The target is profilin from rosids.

Target sequence: MSWQTYVDDHLMCDIDGHHLTSAAIVGHDGSVWAQSSNFPQFKPEEIAAIMKDFEEPGSLAPTGLHLGGTKYMVIQGEPGAVIRGKKGSGGVTVKKTGQALIFGIYDEPLTPGQCNMIVERLGDYLIDQGL

Starting binder sequence: SLARIERLMNELFDLYDRIGRAAARATPETIGDIIRMVREAKRLIRRIQRLLAAEPPSPLIRRKANIVKGAEKEADELEEELEELAERFRRAGQ

Here is the predicted structure of the unmutated complex.
């Protein structure tokens, strides 16, 4: 299964007639393994800041999670494993695996919990595969 | 306790979700209610901060305090933005 198939079929999947706004799988170094066509263009320093929080939990919260120029307020995550951000009616979930970061961006009508489930279940699967 | 702090933080972020959805559809008739929701979020933040201060220092407690501090900054900025919007609504109604 290709990385693009993971994005297209497992992240951008239909949930009650809706889906994530955008999604991507990105290496820890910021390299894009696959992304939805509308995933925001992000900067390497944004990925480096996210990786720093995974390694030293709490570093993002004072200044926010920035992705593609959008700032998300950091909310309750899973230290070292999941970072979650909120902006307006939407947000972002970032799941860390051994080799990758899985991003899901959502807005209403999709809920934060649905975004978390979609992103985190793929991340858990990839971790189980040694990835 | 940590369990109570975590529950209150979840309530805080649920409240932020409601604020965000309401703010996207703000009208002259609803803006006052939205500002009151932000003030409720600020009261909840202060309660969480008091509970965090009562816990023994630890990396876990420090991480939660940083998250709540970020939420406090967001609430201050959001209230300011909503007050400006409310003023614009008032001027437009003249």
């Amino acid at each position: 299964m290709s990385w693009q198939t993971y994005v297209d079929d497992h992240l951008m999947c239909d949930i009650d007639g809706h889906h994530l706004t955008s999604a991507a799988i990105v290496g820890h170094d910021g390299s894009v393994w696959a992304q939805s066509s509308n995933f925001p263009q992000f900067k390497p320093e944004e990925i480096a800041a996210i990786m720093k929080d995974f390694e030293e939990p709490g570093s993002l919260a004072p200044t926010g999670l920035h992705l593609g120029g959008t700032k998300y307020m950091v909310i309750q995550g899973e230290p070292g494993a999941v970072i979650r951000g909120k902006k307006g009616s939407g947000g972002v979930t970032v799941k860390k695996t051994g080799q990758a970061l899985i991003f899901g961006i959502y807005d209403e009508p999709l809920t934060p919990g649905q975004c978390n489930m979609i992103v985190e279940r793929l991340g858990d699967y990839l971790i189980d595969q040694g990835l | 306790s940590l369990a109570r702090i975590e529950r209150l933080m979840n309530e805080l972020f649920d409240l932020y979700d409601r604020i965000g959805r309401a703010a996207a559809r703000a009208t002259p008739e609803t803006i006052g209610d939205i500002i009151r929701m932000v003030r409720e979020a600020k009261r909840l933040i202060r309660r969480i901060q008091r509970l965090l201060a009562a816990e023994p220092p630890s990396p876990l407690i420090r991480r939660k305090a940083n998250i709540v501090k970020g939420a406090e900054k967001e609430a201050d900025e959001l209230e300011e933005e909503l007050e400006e919007l409310a003023e614009r609504f008032r001027r437009a109604g003249q």

Nothing here is measured: every structure and every effect on binding is a computed prediction.

## Mutant 1

Problem: In the prediction, will changing tyrosine 16 to phenylalanine, in the binder's first helix, let it engage the target more strongly?

Solution: Yes, it is predicted to engage more strongly. Either ring rests against the target's Met73, so shedding the hydroxyl may simply suit this nonpolar neighbour. The mutant becomes the incumbent, the best design so far and the base for further changes.

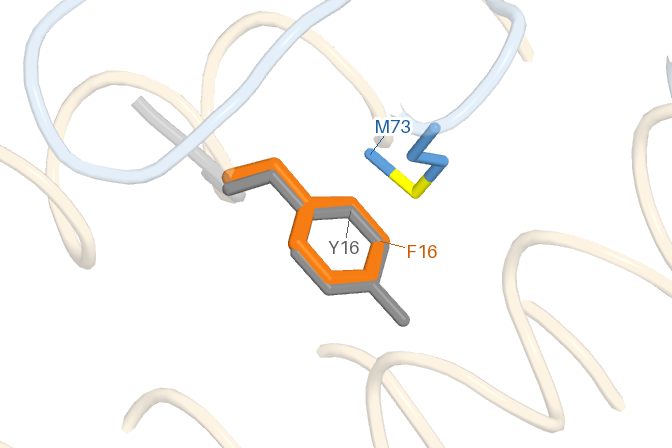
Tyrosine 16 to phenylalanine, with the old side chain in gray, the new in orange and the target's Met73 in blue. Only one of the repeated predictions is pictured each time, with dashes for its possible hydrogen bonds; only those that persist from model to model count as bonds in the text.

## Mutant 2

Problem: Is the mutant with arginine 63 to tyrosine and glutamate 74 to asparagine, both in the third helix, predicted to be a stronger binder?

Solution: Yes, it is modelled as far stronger, and both changes are kept. Tyr63 inherits arginine's contacts with the target's Pro57, Gly58 and Pro79, while Asn74 stays against the target's Met73. Aromatic rings generally sit well on prolines, and a neutral amide may suit methionine better than a charge does, but neither change can be credited alone.

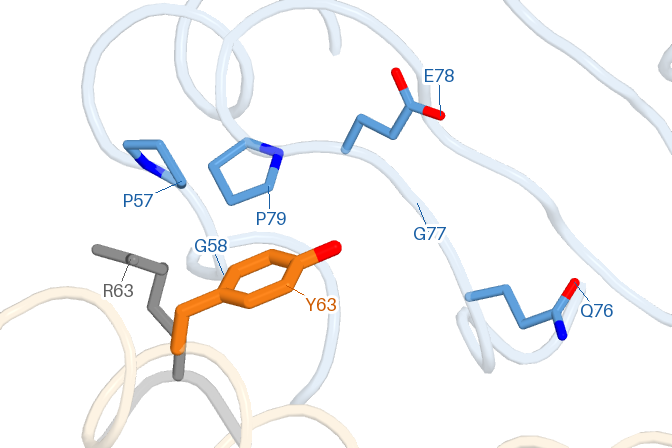
Arginine 63 to tyrosine, with the target's Pro57, Gly58, Gly77 and Pro79.

## Mutant 3

Problem: Does changing arginine 21 to tyrosine, in the first helix, and tyrosine 63 to histidine give this binder better computed affinity than the incumbent has?

Solution: No, predicted affinity is much poorer. Tyr21 only grazes the target's Ser89 and Glu108, where arginine lay snugly. The smaller His63 keeps the target's Pro57 but loses Gly58 and Pro79. Either retreat could be responsible.

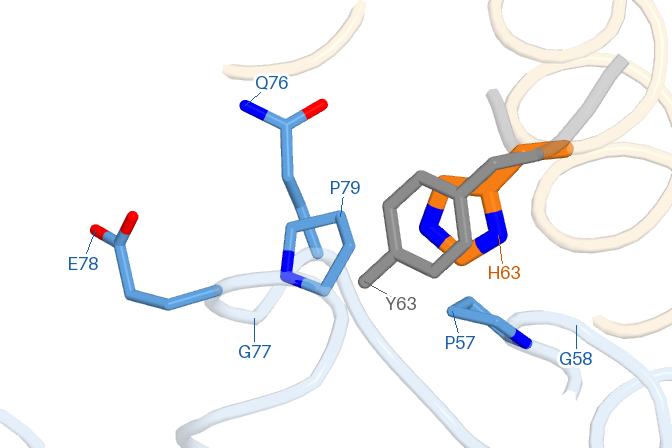
Tyrosine 63 to histidine, with the target's Pro57, Gly58 and Pro79.

## Mutant 4

Problem: Is the target predicted to be bound less tightly after changing the binder's asparagine 10 to glutamate, isoleucine 67 to histidine and glutamate 80 to valine?

Solution: No, more tightly in the prediction, and all three changes join the incumbent. In the third helix, His67 keeps isoleucine's contacts with the target's Val74 and Ile75 and adds Ala61 and Gln76. The binder's Tyr63 and Asn66 also gain hydrogen bonds to the target backbone, at Gly77 and Gly58 respectively. Glu10 gives up a hydrogen bond to the target's Gln76, and binder position 80 has no steady contact either way, so histidine is the likeliest contributor, though untested alone.

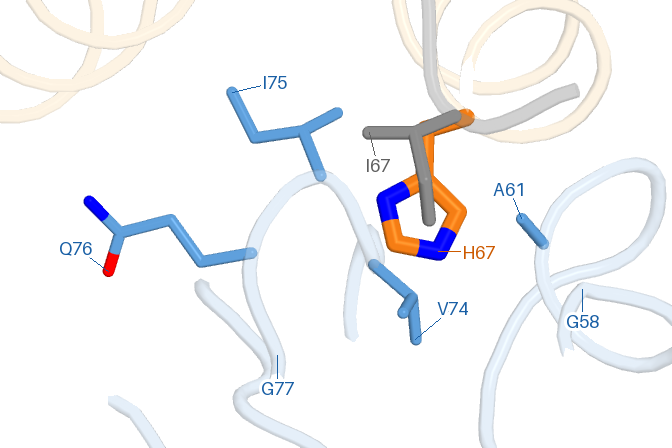
Isoleucine 67 to histidine, with the target's Ala61, Val74, Ile75 and Gln76.

## Mutant 5

Problem: Is changing tyrosine 63 to valine and asparagine 74 to glutamine predicted to let the binder engage the target more strongly?

Solution: No, it is expected to engage far less strongly. Gln74 still meets the target's Met73, but Val63 loses the target's Pro79 and the hydrogen bond to Gly77. Valine, short and without a hydroxyl, seems unable to span these loops, though glutamine may share the blame.

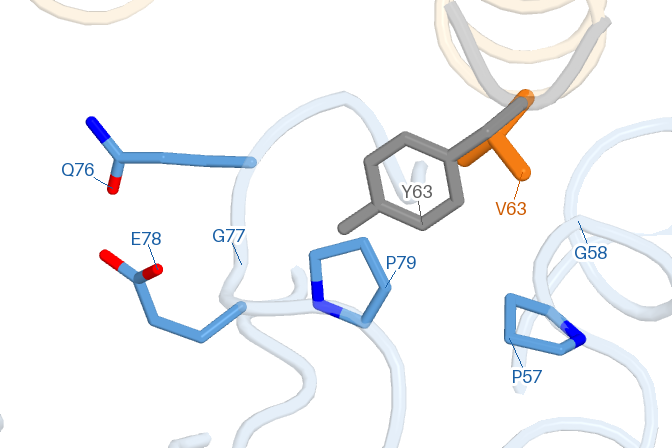
Tyrosine 63 to valine, with the target's Pro57, Gly58, Gly77 and Pro79.

## Mutant 6

Problem: Is the mutant with phenylalanine 13 to glutamate, in the first helix, modelled as a stronger binder?

Solution: No, it is computed to be far weaker. The ring lies against the target's Ile75, Gln76, Lys86 and Pro112, and glutamate retains only Ile75. A carboxylate probably cannot replace that broad nonpolar face, even with a lysine nearby.

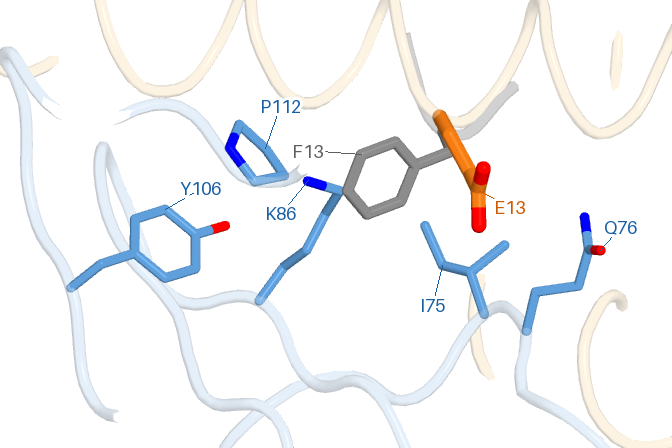
Phenylalanine 13 to glutamate, with the target's Ile75, Gln76, Lys86 and Pro112.

## Mutant 7

Problem: Does changing leucine 12 to proline and glutamate 77 to aspartate give this binder better predicted affinity than the incumbent has?

Solution: No, modelled affinity is far poorer. Pro12 loses leucine's light touch on the target's Ile75 and, lacking a backbone amide hydrogen, may distort the first helix. In the third helix, the shorter Asp77 loses the salt bridge to the target's Lys71.

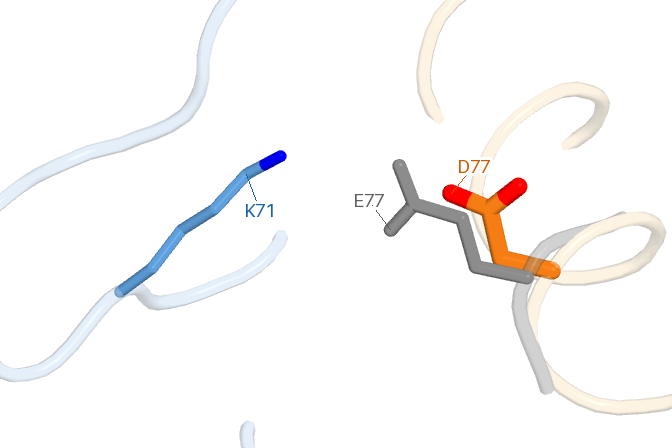
Glutamate 77 to aspartate, with the target's Lys71.

## Mutant 8

Problem: Is the target expected to be bound less tightly after changing the binder's glycine 20 to serine, lysine 73 to aspartate and glutamate 77 to glutamine?

Solution: Yes, the prediction is for much looser binding. Ser20 hydrogen-bonds to the backbone of the target's Gly88, which glycine only brushed, and Asp73 removes a positive charge near the target's Lys71. However, Gln77 loses the salt bridge to that lysine, and the binder's Tyr63 and Asn66 lose their bonds to the target backbone. These losses apparently outweigh the gains.

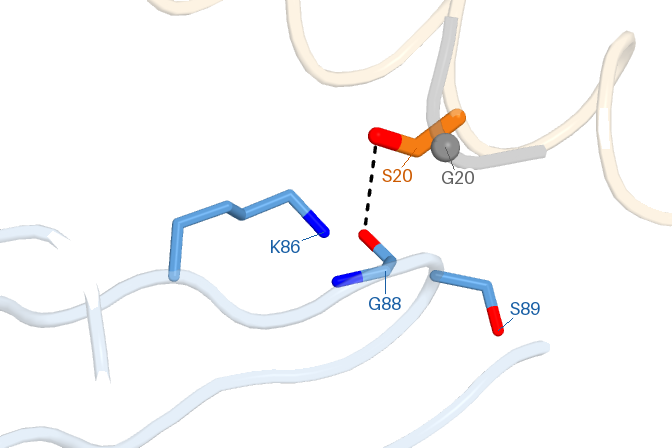
Glycine 20 to serine, with the target's Lys86, Gly88 and Ser89.

## Mutant 9

Problem: Is changing methionine 9 to tryptophan and glycine 70 to valine expected to let the binder engage the target more strongly?

Solution: No, far less strongly in the model. Where methionine skimmed the target's Ile75, Trp9 leans on it and hydrogen-bonds to neighbouring Gln76. The binder's Gly70 lies close to the target's Ala61, Pro62 and Met73, and valine there presses on Ala61. Added bulk may wedge the third helix away, since the binder's Asn66 also leaves the target's Gly58.

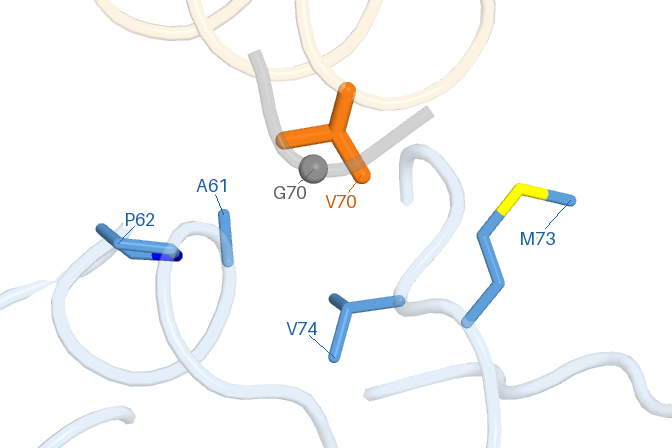
Glycine 70 to valine, with the target's Ala61, Pro62 and Met73.

## Mutant 10

Problem: Is the mutant with glutamate 10 to proline, aspartate 33 to glycine and histidine 67 to tyrosine computed to be a stronger binder?

Solution: No, it is predicted to be much weaker. Tyr67 gains a hydrogen bond to the target's Asp53 and trades the target's Gln76 for Gly58, while the binder's Tyr63 and Asn66 lose their bonds to the target backbone. The larger ring may crowd them. Pro10 and Gly33 make little or no contact but could destabilize the binder's first and second helices.

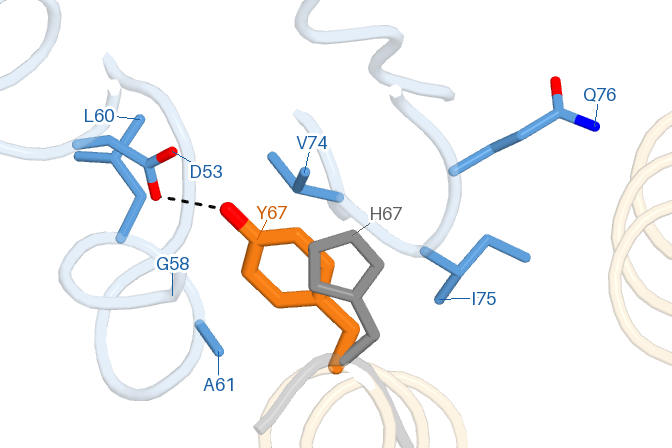
Histidine 67 to tyrosine, with the target's Asp53, Gly58, Ala61 and Gln76.

## Mutant 11

Problem: Does changing aspartate 17 to glutamate, in the first helix, give this binder better modelled affinity than the incumbent has?

Solution: No, computed affinity is about equal. Both acids form a salt bridge with the target's Lys86 and touch its Pro112, so the extra length seems to matter little. The incumbent keeps Asp17.

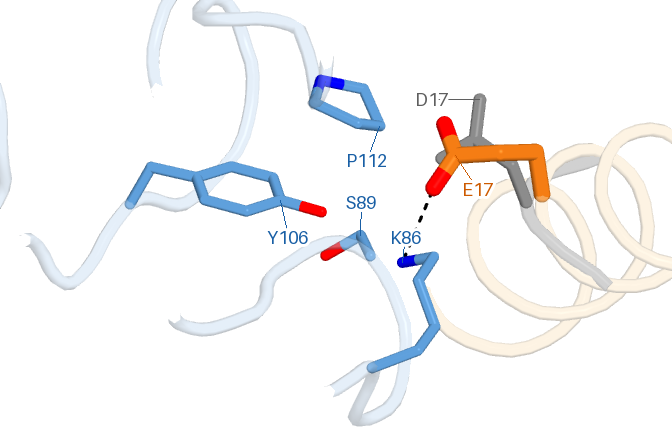
Aspartate 17 to glutamate, with the target's Lys86 and Pro112.

## Mutant 12

Problem: Is the target computed to be bound less tightly after changing the binder's phenylalanine 13 to alanine and glutamate 77 to leucine?

Solution: Yes, less tightly, as modelled. Ala13 still meets the target's Ile75 and Gln76 but falls short of Lys86 and Pro112. Uncharged Leu77 cannot keep the salt bridge to the target's Lys71. Both losses plausibly contribute.

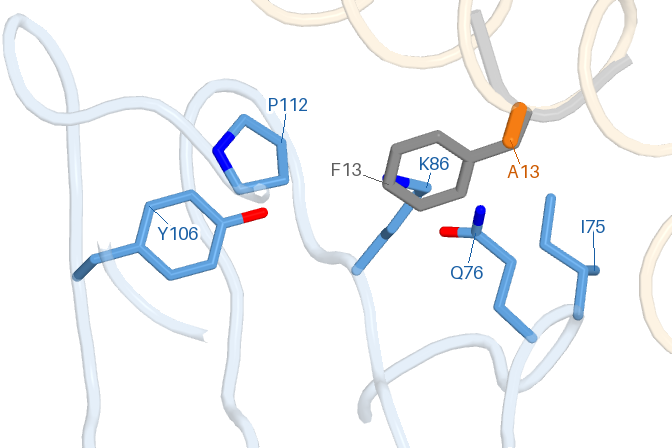
Phenylalanine 13 to alanine, with the target's Ile75, Gln76, Lys86 and Pro112.

## Mutant 13

Problem: As modelled, will changing histidine 67 to phenylalanine let the binder engage the target more strongly?

Solution: No, predicted engagement is far weaker. Phe67 keeps all of histidine's partners and adds the target's Gly77, yet the binder's Asn66 loses its hydrogen bond to the target's Gly58 and its contact with Pro62. A larger, nonpolar ring seems to unseat its neighbour.

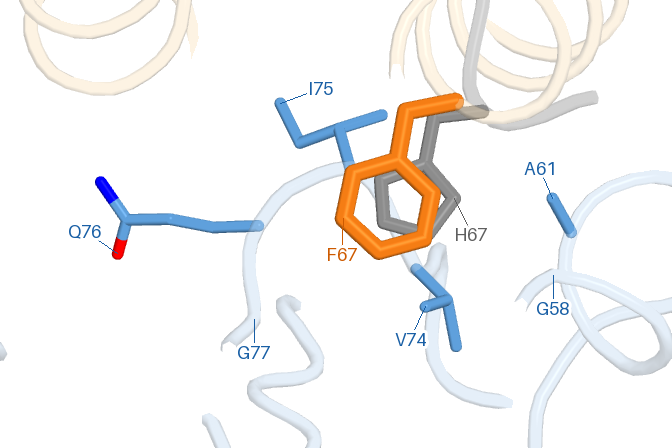
Histidine 67 to phenylalanine, with the target's Gly58, Ala61 and Val74 through Gly77.

## Mutant 14

Problem: Is the mutant with isoleucine 31 to valine, asparagine 66 to lysine and lysine 73 to glycine predicted to be a stronger binder?

Solution: No, it is expected to be weaker. Lys66 still touches the target's Gly58 but loses the hydrogen bond there and the contact with Pro62, a plausible cost. Gly73 removes a like charge near the target's Lys71 but may loosen the third helix. Binder position 31, in the second helix, stays off the interface.

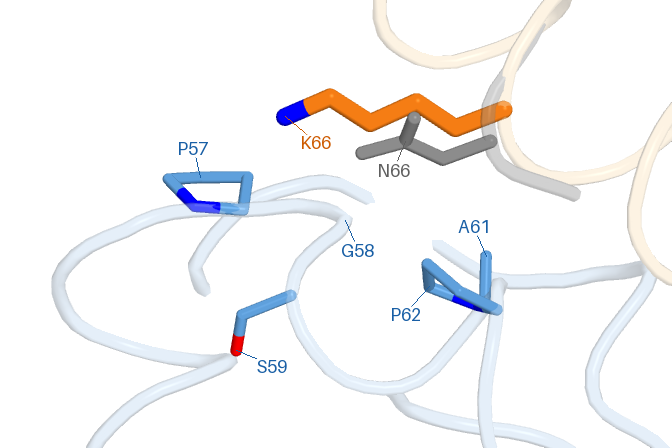
Asparagine 66 to lysine, with the target's Gly58 and Pro62.

## Mutant 15

Problem: Does changing alanine 24 to lysine, in the first helix, give this binder better expected affinity than the incumbent has?

Solution: No, predicted affinity is about the same, and Ala24 stays. Alanine hardly reaches the target's Ser89 and Glu108, whereas lysine forms salt bridges with the target's Asp107 and Glu108. The contacts do not explain the tie, though exposed salt bridges often gain little over contact with water.

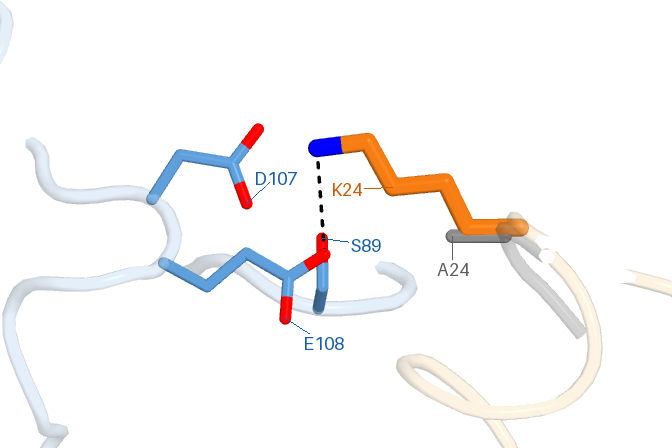
Alanine 24 to lysine, with the target's Ser89, Asp107 and Glu108.

## Mutant 16

Problem: Is the target predicted to be bound less tightly after changing the binder's tyrosine 63 to histidine and asparagine 66 to phenylalanine?

Solution: Yes, computed binding is far looser. His63 keeps the target's Pro57 and Pro79 but loses Gly58 and the hydrogen bond to Gly77. Phe66 touches the target's Gly58 without bonding to it and leaves Pro62. Ring contacts alone seem insufficient on these loops.

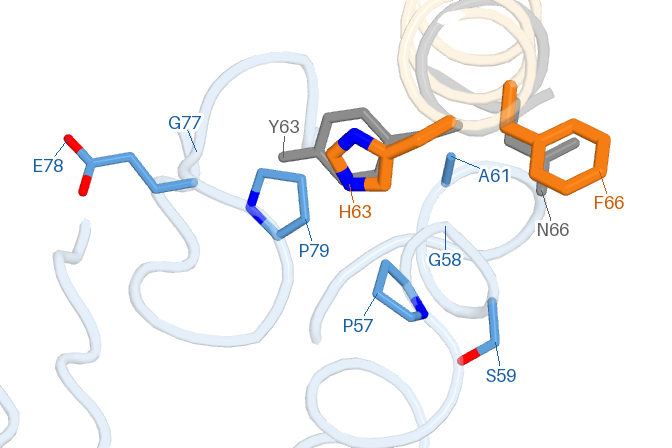
Tyrosine 63 to histidine and asparagine 66 to phenylalanine, with the target's Pro57, Gly58, Gly77 and Pro79.

## Mutant 17

Problem: Is changing tyrosine 63 to valine and histidine 67 to valine expected to let the binder engage the target more strongly?

Solution: No, less strongly in the prediction. Val63 loses the target's Pro79 and the bond to Gly77, while Val67 loses the target's Ala61 and Gln76. Both are probably too small. The binder's Lys64 gains a hydrogen bond to the target's Gln76, which may soften the loss.

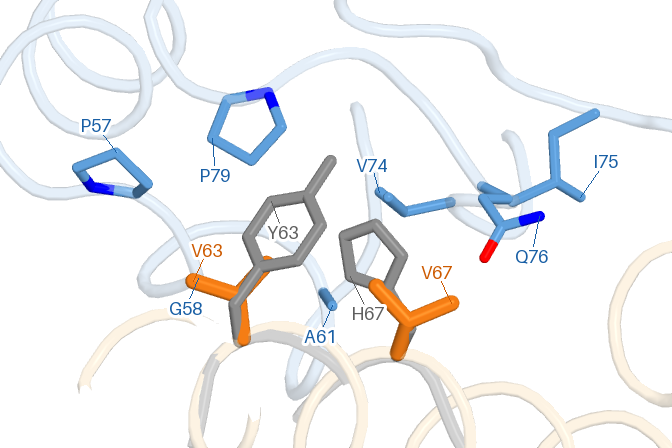
Tyrosine 63 to valine and histidine 67 to valine, with the target's Pro57, Ala61, Gln76 and Pro79.

## Mutant 18

Problem: Is the mutant with phenylalanine 13 to glutamate, histidine 67 to valine and glycine 70 to leucine computed to be a stronger binder?

Solution: No, it is modelled as far weaker. Its placement on the target is too uncertain for contacts to be read. Glu13 is already costly alone, Val67 removes another interface ring, and Leu70 may not fit where glycine approaches the target's Ala61 and Pro62.

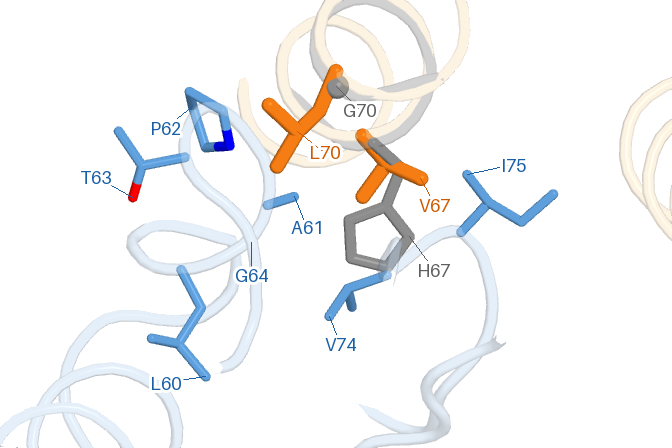
Histidine 67 to valine and glycine 70 to leucine, laid onto the incumbent's pose, with the target's Ala61, Pro62, Val74 and Ile75.

## Mutant 19

Problem: Does changing lysine 69 to glycine, in the third helix, give this binder better predicted affinity than the incumbent has?

Solution: No, expected affinity is about equal. Lysine only brushes the target's Pro62 and glycine makes no lasting contact, so there seems little to lose. The incumbent keeps Lys69.

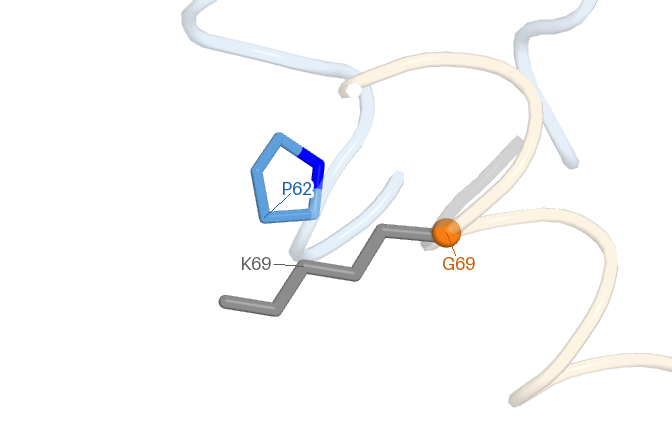
Lysine 69 to glycine, with the target's Pro62.

## What the predictions favor

The best design overall is mutant 4, predicted to bind far better than the start, with a confidently modelled interface. It carries asparagine 10 to glutamate, tyrosine 16 to phenylalanine, arginine 63 to tyrosine, isoleucine 67 to histidine, glutamate 74 to asparagine and glutamate 80 to valine.

Final binder sequence: SLARIERLMEELFDLFDRIGRAAARATPETIGDIIRMVREAKRLIRRIQRLLAAEPPSPLIRYKANHVKGAEKNADELEVELEELAERFRRAGQ

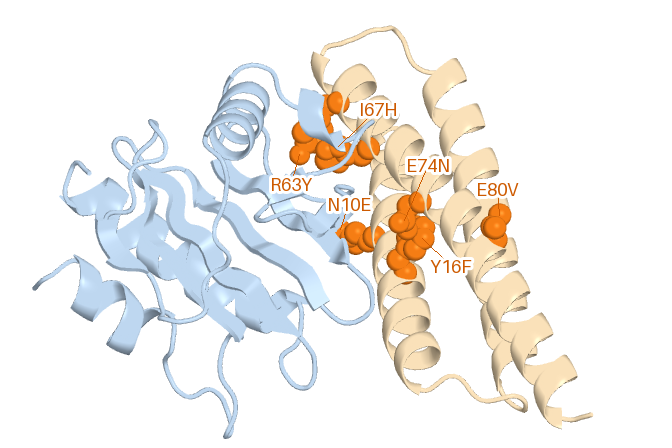
The final complex, with the target pale blue, the binder pale orange and side chains that differ from the start as orange spheres.

On the binder's first helix, the predictions favor nonpolar rings: Phe13 against the target's Ile75, Gln76, Lys86 and Pro112, and Phe16 against its Met73 and Ile75. Either acid at binder position 17 can pair with the target's Lys86.

On the third helix, they favor side chains that combine close fit with polarity. Tyr63 spans the target's Pro57 and Pro79 and bonds to its Gly77 backbone, Asn66 bonds to the target's Gly58 backbone, and the compact His67 sits between the target's Ala61 and Gln76. Neutral Asn74 beside the target's Met73 and Glu77 reaching its Lys71 complete the face, although the evidence for most of these positions comes from combined changes.

The predictions argue against glutamate at binder position 13 and larger rings at 67. Less directly, they discourage smaller residues at 13, 63 and 67, bulk at 70, replacing Asn66 or Glu77, and proline in the first helix. They favor preserving the hydrogen bonds to the target's loops over adding contacts elsewhere.